Researcher: A phenylalanine lies among leucines on one helical face of our target, a hemerythrin-like domain-containing protein from Streptomyces.

The target is MTRDSLAEGSPGEAATRELLLYCHGFCAALDGHHQGEDRTLFPAIAAAHPELRPVLRALEQDHSMIAHLLGNLRAAVDRAAPPEELDHHLEGIAAIMENHFRYEERQLLTVLETFDLTAELRDVLGPL

The starting minibinder, our first baseline, is MKKKSKAKKKKKKYPKIKEKFNDLFSRIIVFNTIIAAEVLKSEISKKNGNKKSSKKEKKIIRIIILIARADAYLEALEVMKEFVKLIKEEEQ

Modelled complex:
Amino acid sequence: MTRDSLAEGSPGEAATRELLLYCHGFCAALDGHHQGEDRTLFPAIAAAHPELRPVLRALEQDHSMIAHLLGNLRAAVDRAAPPEELDHHLEGIAAIMENHFRYEERQLLTVLETFDLTAELRDVLGPL
Amino acid sequence: MKKKSKAKKKKKKYPKIKEKFNDLFSRIIVFNTIIAAEVLKSEISKKNGNKKSSKKEKKIIRIIILIARADAYLEALEVMKEFVKLIKEEEQ
């Protein structure tokens, strides 16, 4: 019951609190990103490339699964869950995102193979 | 002696991880803004009897930005997992 013992745990507690803030921000950003895709970008792709509609539906299903996992992470953050629990949530999300990204890239790169991508990149992206 | 040296290494890595995470999120925000602008322009072009070339160009750009943002999110996940490792090592 001395103050000396409390000083020894401070960096770990501060780091855990900051991790919780980052996880919260990540959940909000990724949810917003996928909602923007589902609401605007994917409908625009589907209109121009009707043959991709089954692919886009599969991607939207992935977004629903990821949103569920982000909800679990958010709930754990709200409870100030220990780092071990946060790690398990993050690992599960990372694995799903990895598969989602590879499928998305594989399916949508066929469209890119028919265009001059390099010239359009220079015109639009700039020095980002 | 050796314990304090290890603790100094861990504290050096913590600021770099925070900087890396903040940089990735800034890039994600910029990409999201670019995509939102391109989608809006596409909607306006549809209303005005759009040009096929411009519409195709915008779709390709959106796909590339989508892929680049997915990589940024995967990197952010790895940075957060590294953060967890540093915290767990502090608890040992």

Modeller: Its second helix is modelled along that face, with the first alongside. Nothing here is measured; every structure and outcome is a computed prediction.

Researcher: The first step changes binder Glu57 to Trp and Tyr73 to Gln. Worth keeping?

Modeller: No, predicted binding declines, and no reliable pose emerges. Glu57 has no steady partner, but Tyr73 rests against target Phe26, Ala29, Leu30 and His33. Glutamine probably cannot replace that broad ring.

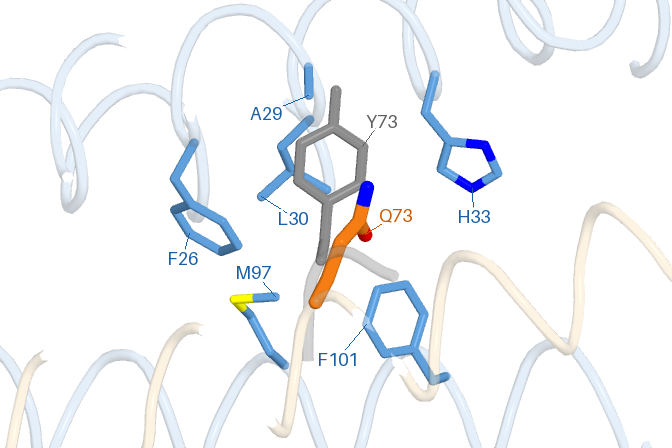
Tyr73 to Gln near target Phe26 and His33, with the old side chain gray, the new orange and target residues blue. Throughout, dashed lines are the polar contacts of just the one model drawn; only those that persist from model to model count as bonds in the text.

Researcher: Ile60 to Arg with Met80 to Trp: up, down or flat?

Modeller: Down, in the prediction, with the placement uncertain. Ile60 touches target Leu112, and Met80 fits among target Tyr22, Cys23, Phe26 and Leu90. Charge or excess bulk may disrupt these largely nonpolar contacts.

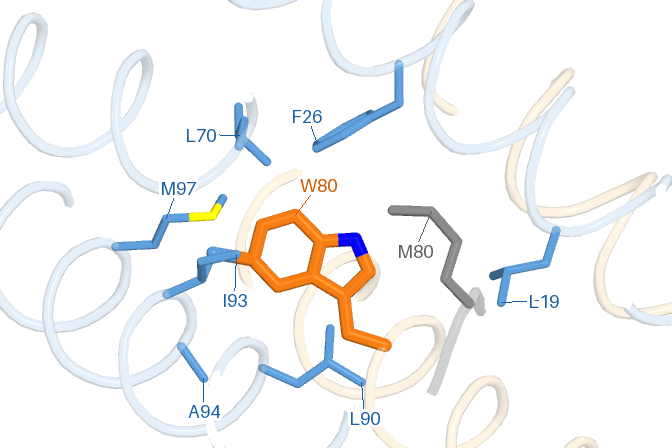
Met80 to Trp near target Phe26 and Leu90.

Researcher: Is binding worse or better with Lys11 to Tyr, Val39 to Ile, Arg62 to Ala and Tyr73 to Phe?

Modeller: Better, as modelled, so this becomes the baseline. Phe73 gives up a hydrogen bond to the target's Ala29 backbone but keeps its neighbors and adds Phe101. In a shifted pose, Tyr11 meets target Pro11, Ile39 target Leu121, and Ala62 target Leu112 and Glu113. No single mutation can take the credit.

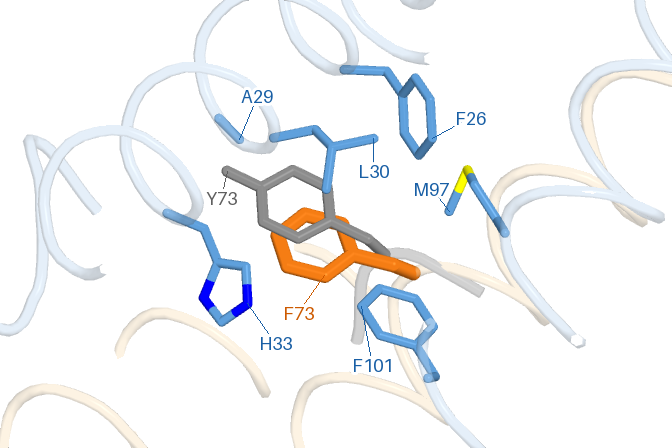
Tyr73 to Phe near target Phe26, His33 and Phe101.

Researcher: True or false: Asn32 to Arg, Ala70 to Asp, Phe73 to Ala and Glu91 to Met weaken binding.

Modeller: True, predicted binding falls sharply, leaving no trustworthy pose. Ala73 removes the ring, and Asp70 puts charge where alanine meets target Phe101. Either could be costly.

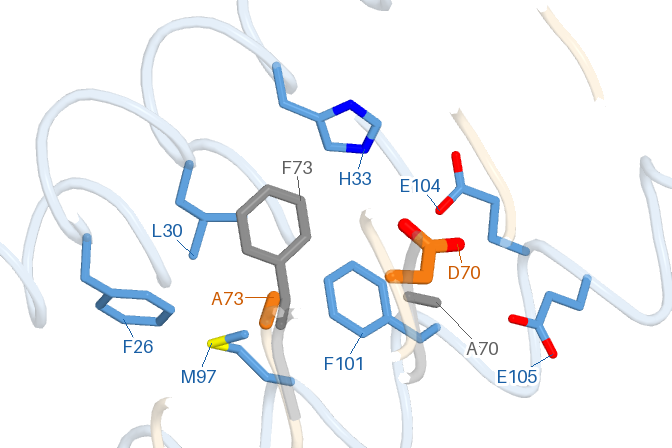
Phe73 to Ala and Ala70 to Asp near target Phe26 and Phe101.

Researcher: Would you keep Tyr14 to Ile, Lys18 to Thr, Phe21 to Trp and Asn32 to Glu?

Modeller: No, modelled binding declines. Thr18 loses lysine's salt bridge to target Glu18, while Ile14 and Glu32 lose steady contact as the pose moves. Trp21 adds target Gly25, apparently too little to compensate.

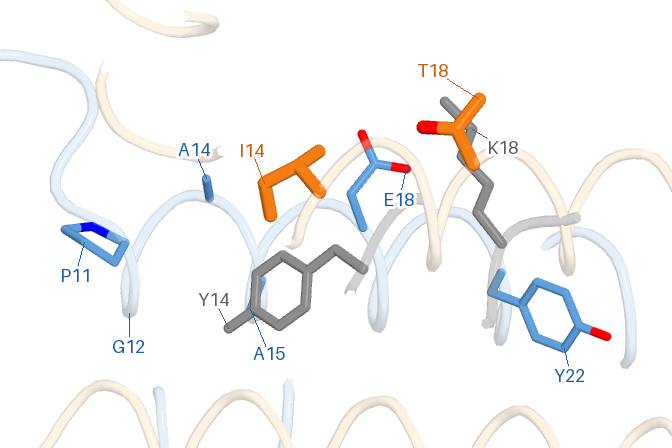
Tyr14 to Ile and Lys18 to Thr near target Ala15 and Glu18.

Researcher: Which way does binding go with Tyr14 to Ile, Asn32 to Asp and Met80 to Phe?

Modeller: It is predicted to stay flat, so the baseline stands. Phe80 keeps methionine's partners and reaches target Leu73, while Ile14 loses target Ala14 and Asp32 loses target Leu128. These effects may cancel.

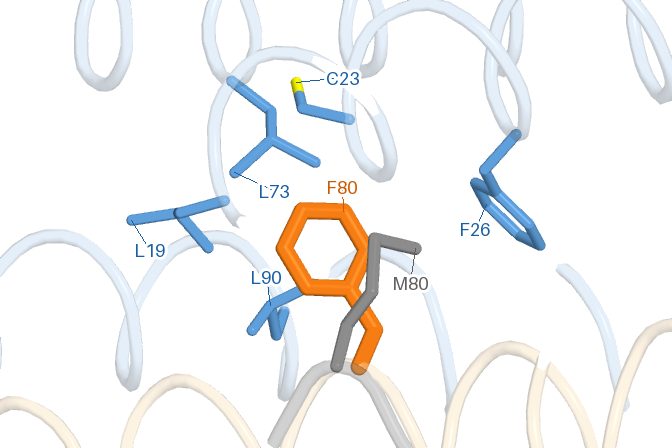
Met80 to Phe near target Leu19, Leu73 and Leu90.

Researcher: Worse or better with Asn22 to Ile, Phe25 to Trp, Ile39 to Met and Ile87 to Thr?

Modeller: Far worse, by prediction, with no dependable pose. Ile22 cannot make asparagine's hydrogen bond to target Tyr22, Trp25 may crowd target Gly25 and Phe26, and Thr87 offers target Ala15 and Pro83 less nonpolar surface.

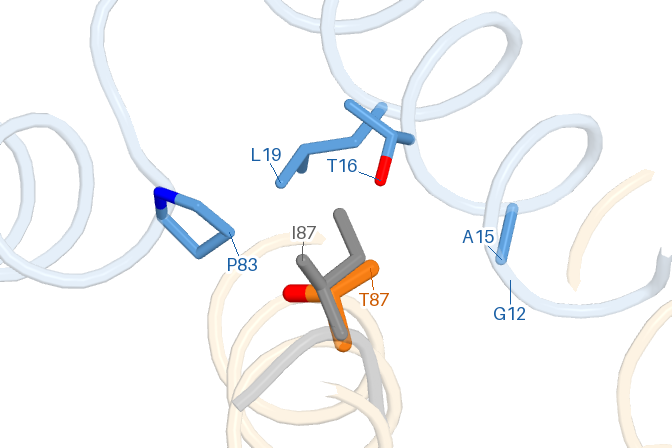
Ile87 to Thr near target Ala15 and Pro83.

Researcher: True or false: Ile28 to Val with Ala36 to Asn loosens binding.

Modeller: False, computed binding is roughly equal, and neither is kept. Valine still reaches target Leu128, and position 36 only grazes the target either way.

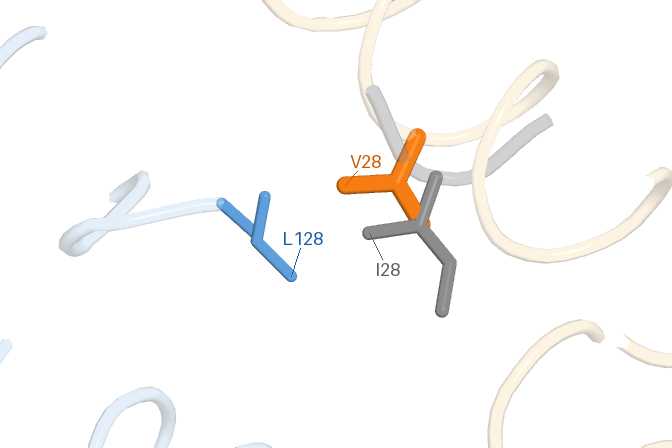
Ile28 to Val beside target Leu128.

Researcher: Are Ile65 to Leu, Phe83 to Arg and Glu90 to Phe worth adopting?

Modeller: Not especially; predicted binding barely changes. Arg83 turns contact with target Glu18 into a salt bridge and still lies against target Tyr22. Leu65 meets target Leu125, and Phe90 keeps glutamate's partners. The new contacts bring no clear gain.

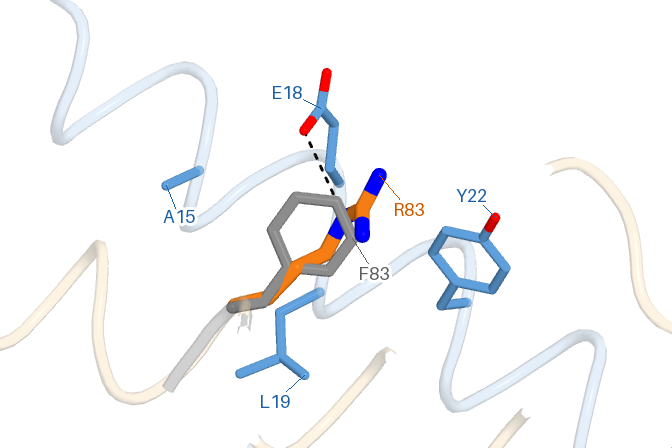
Phe83 to Arg near target Glu18 and Tyr22.

Researcher: Up, down or flat for Tyr14 to Arg, Leu74 to Tyr and Ile87 to Leu?

Modeller: Far down, as computed, and the pose is unresolved. Leu74 nestles against target Met97, Glu98 and Phe101, where tyrosine may be too large. The other mutations, both at positions touching target Ala15, could contribute.

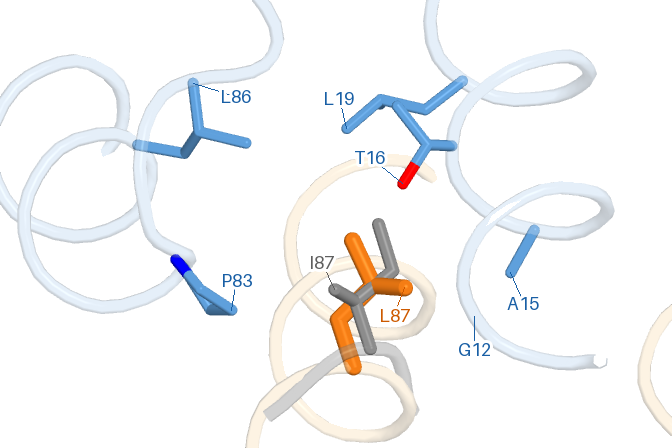
Ile87 to Leu near target Ala15 and Pro83.

Researcher: Do Tyr11 to Asn, Tyr14 to Phe, Phe73 to Pro and Glu90 to Ser make binding worse or better?

Modeller: Much worse, the prediction says, without a credible pose. Proline removes the ring at 73 and may distort the helix. Asn11 and Ser90 also shorten side chains touching target Pro11.

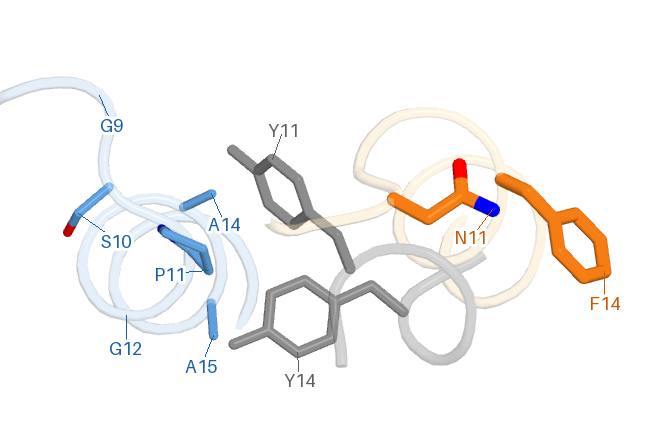
Tyr14 to Phe and Tyr11 to Asn near target Pro11 and Ala15, laid onto the baseline's pose.

Researcher: True or false: binding weakens with Ala76 to Leu, Leu77 to Glu and Glu91 to Tyr.

Modeller: True, the predicted loss is large, and no pose is convincing. Leu77 sits among target Phe26, Ile93, Ala94 and Met97. Burying a carboxylate there is the likeliest problem.

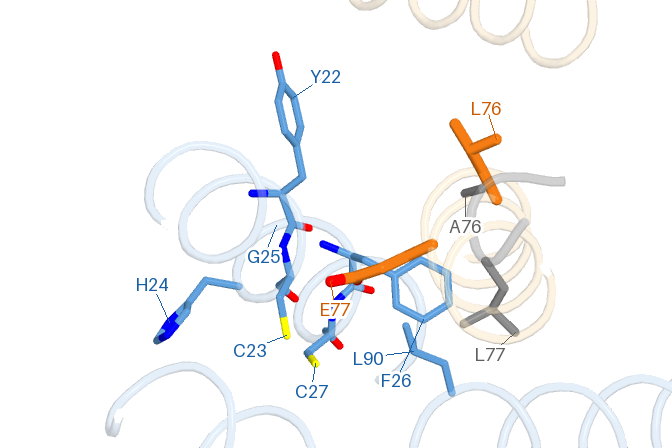
Leu77 to Glu and Ala76 to Leu near target Phe26, laid onto the baseline's pose.

Researcher: Should we keep Leu40 to Asp with Met80 to Phe?

Modeller: Yes, predicted binding improves greatly, giving a new baseline. Leu40 has no steady partner, whereas Asp40 forms a salt bridge with target Arg122. Nearby, binder Ser42 and Glu43 gain hydrogen bonds to the target's backbone at Leu117 and Ala119. Phe80 trades target Phe26 for Leu73. Its earlier combination was flat, which hints at Asp40 without isolating it.

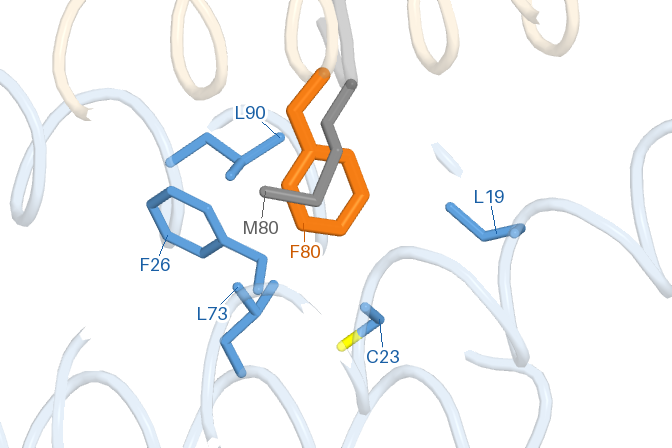
Met80 to Phe near target Leu19, Cys23 and Leu73.

Researcher: Up, down or flat with Lys58 to Ile, Leu77 to Val, Glu90 to Ala and Glu91 to Asn?

Modeller: Steeply down, as modelled. Ile58 loses lysine's salt bridge to target Asp116, Ala90 loses a hydrogen bond to the target's Gly12 backbone, and Val77 no longer reaches target Ile93. Binder contacts with target Leu117 also go.

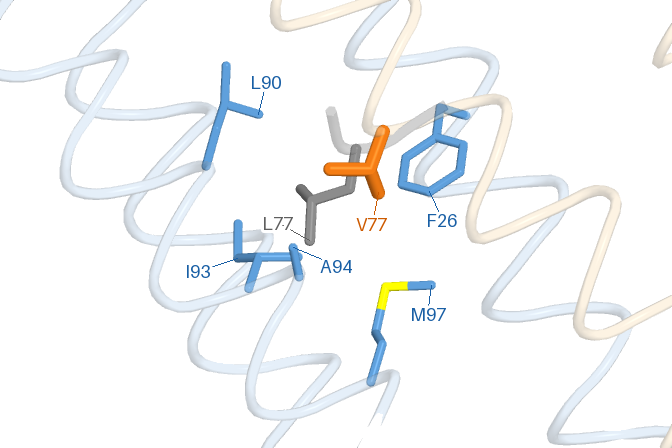
Leu77 to Val near target Phe26 and Ile93.

Researcher: Worse or better with Ala70 to Pro, Ala76 to Ile and Leu77 to Val?

Modeller: Better, by prediction, and all three join the baseline. Pro70 still meets target Phe101, Ile76 offers target Phe26 a larger side chain, and binder Phe73 regains Phe26. Valine at 77 is therefore tolerated in this company. The contacts don't explain why proline, usually awkward in a helix, is accepted.

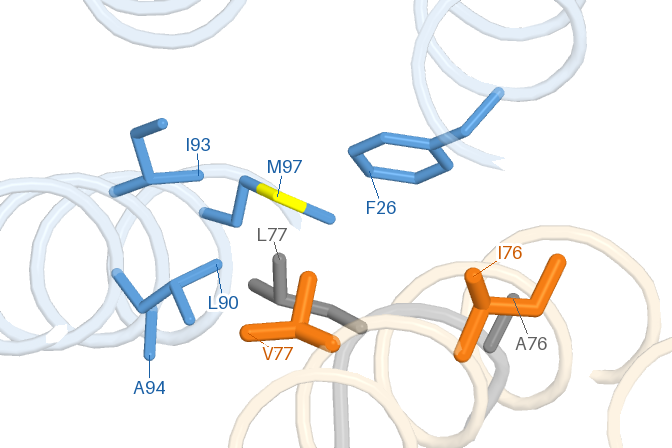
Leu77 to Val and Ala76 to Ile near target Phe26 and Met97.

Researcher: True or false: Ile39 to Val, Lys59 to Val and Arg69 to Val reduce binding.

Modeller: False, expected binding is about equal, so the baseline stays. Val39 still touches target Arg122, and Val59 target Glu113. Val69 loses the hydrogen bond to target His33, which seems dispensable.

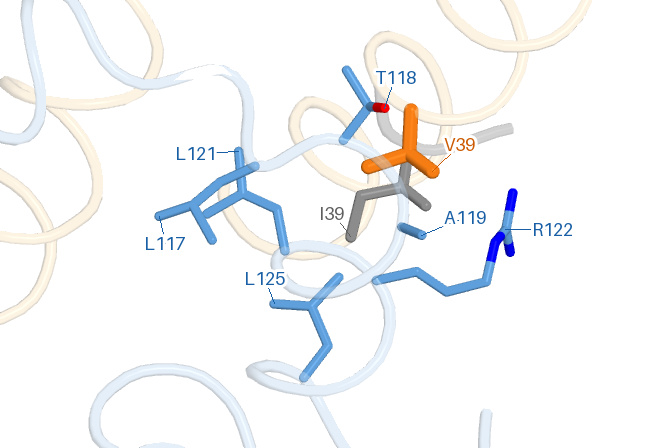
Ile39 to Val near target Leu121 and Arg122.

Researcher: Is there reason to adopt Phe21 to Ala, Lys58 to Arg, Lys59 to Arg and Glu90 to Ala?

Modeller: Not really; computed binding hardly moves. The salt bridge from 58 to target Asp116 gives way to one from Arg59 to target Glu113, perhaps an even exchange. Ala21 still touches target Tyr22.

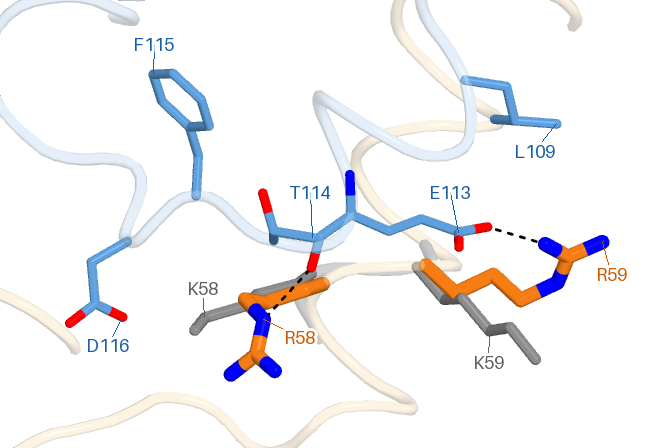
Lys58 to Arg and Lys59 to Arg near target Glu113 and Asp116.

Researcher: Which direction for Ile35 to Val, Glu43 to Leu and Lys59 to Ile?

Modeller: Far down, in the prediction. Leu43 cannot make glutamate's hydrogen bond to the target's Ala119 backbone and meets target Thr40 and Ala44 in a shifted pose. Ile59 loses target Glu113. Since Val59 was tolerated and 35 has no steady contact, position 43 is the main suspect.

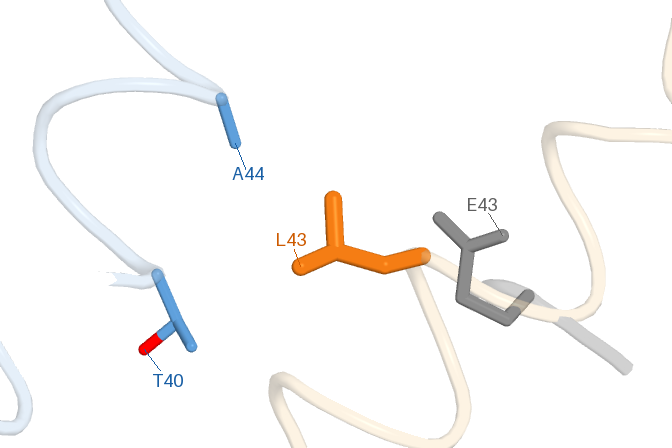
Glu43 to Leu near target Thr40 and Ala44, with the old binder laid onto the new pose.

Researcher: Worse or better with Ala62 to Gly and Leu74 to Lys?

Modeller: Predicted binding is much worse. Gly62 loses target Leu112 and Glu113, and Lys74 keeps only Phe101 of leucine's target partners. The pose moves, and binder Asp40 loses its salt bridge. Lost nonpolar packing and glycine's flexibility may both matter.

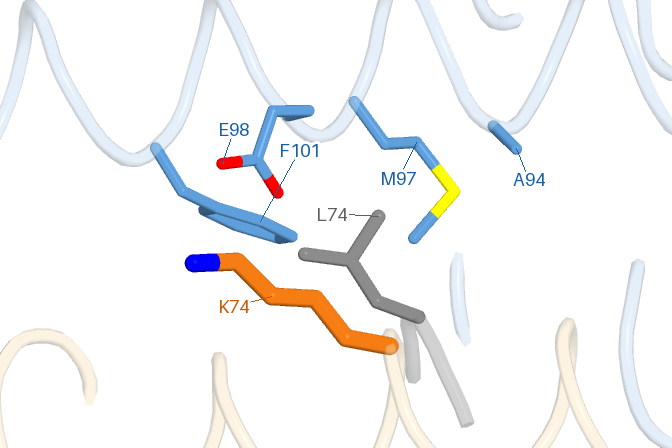
Leu74 to Lys near target Met97, Glu98 and Phe101.

Researcher: Which design comes out best?

Modeller: The baseline that gained Pro70, Ile76 and Val77. Its interface is confidently modelled, and its predicted binding far exceeds the start's.

Its sequence is MKKKSKAKKKYKKYPKIKEKFNDLFSRIIVFNTIIAAEIDKSEISKKNGNKKSSKKEKKIIAIIILIARPDAFLEIVEVFKEFVKLIKEEEQ

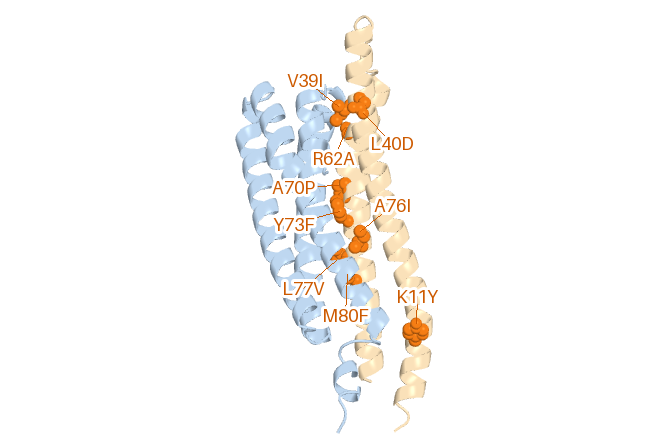
The final complex, with the target pale blue, the binder pale orange and side chains that differ from the start as orange spheres.

Researcher: What does this target want from a binder?

Modeller: The predictions favor a nonpolar stripe over target Phe26, Met97 and Phe101: an aromatic ring at binder 73, leucine at 74, compact uncharged residues at 70, aliphatic ones at 76 and 77, and phenylalanine at 80 reaching toward target Leu19 and Leu90.

Around it, they favor complementary polar groups: binder Asp40 facing target Arg122, Glu43 at the target's Ala119 backbone, Lys18 facing target Glu18, and a basic residue at 58 near target Glu113 and Asp116.

They disfavor removing the ring at 73, placing charge at 70, 74 or 77, and oversized rings at 74 or 80. Because the mutations came in groups, each preference remains an inference.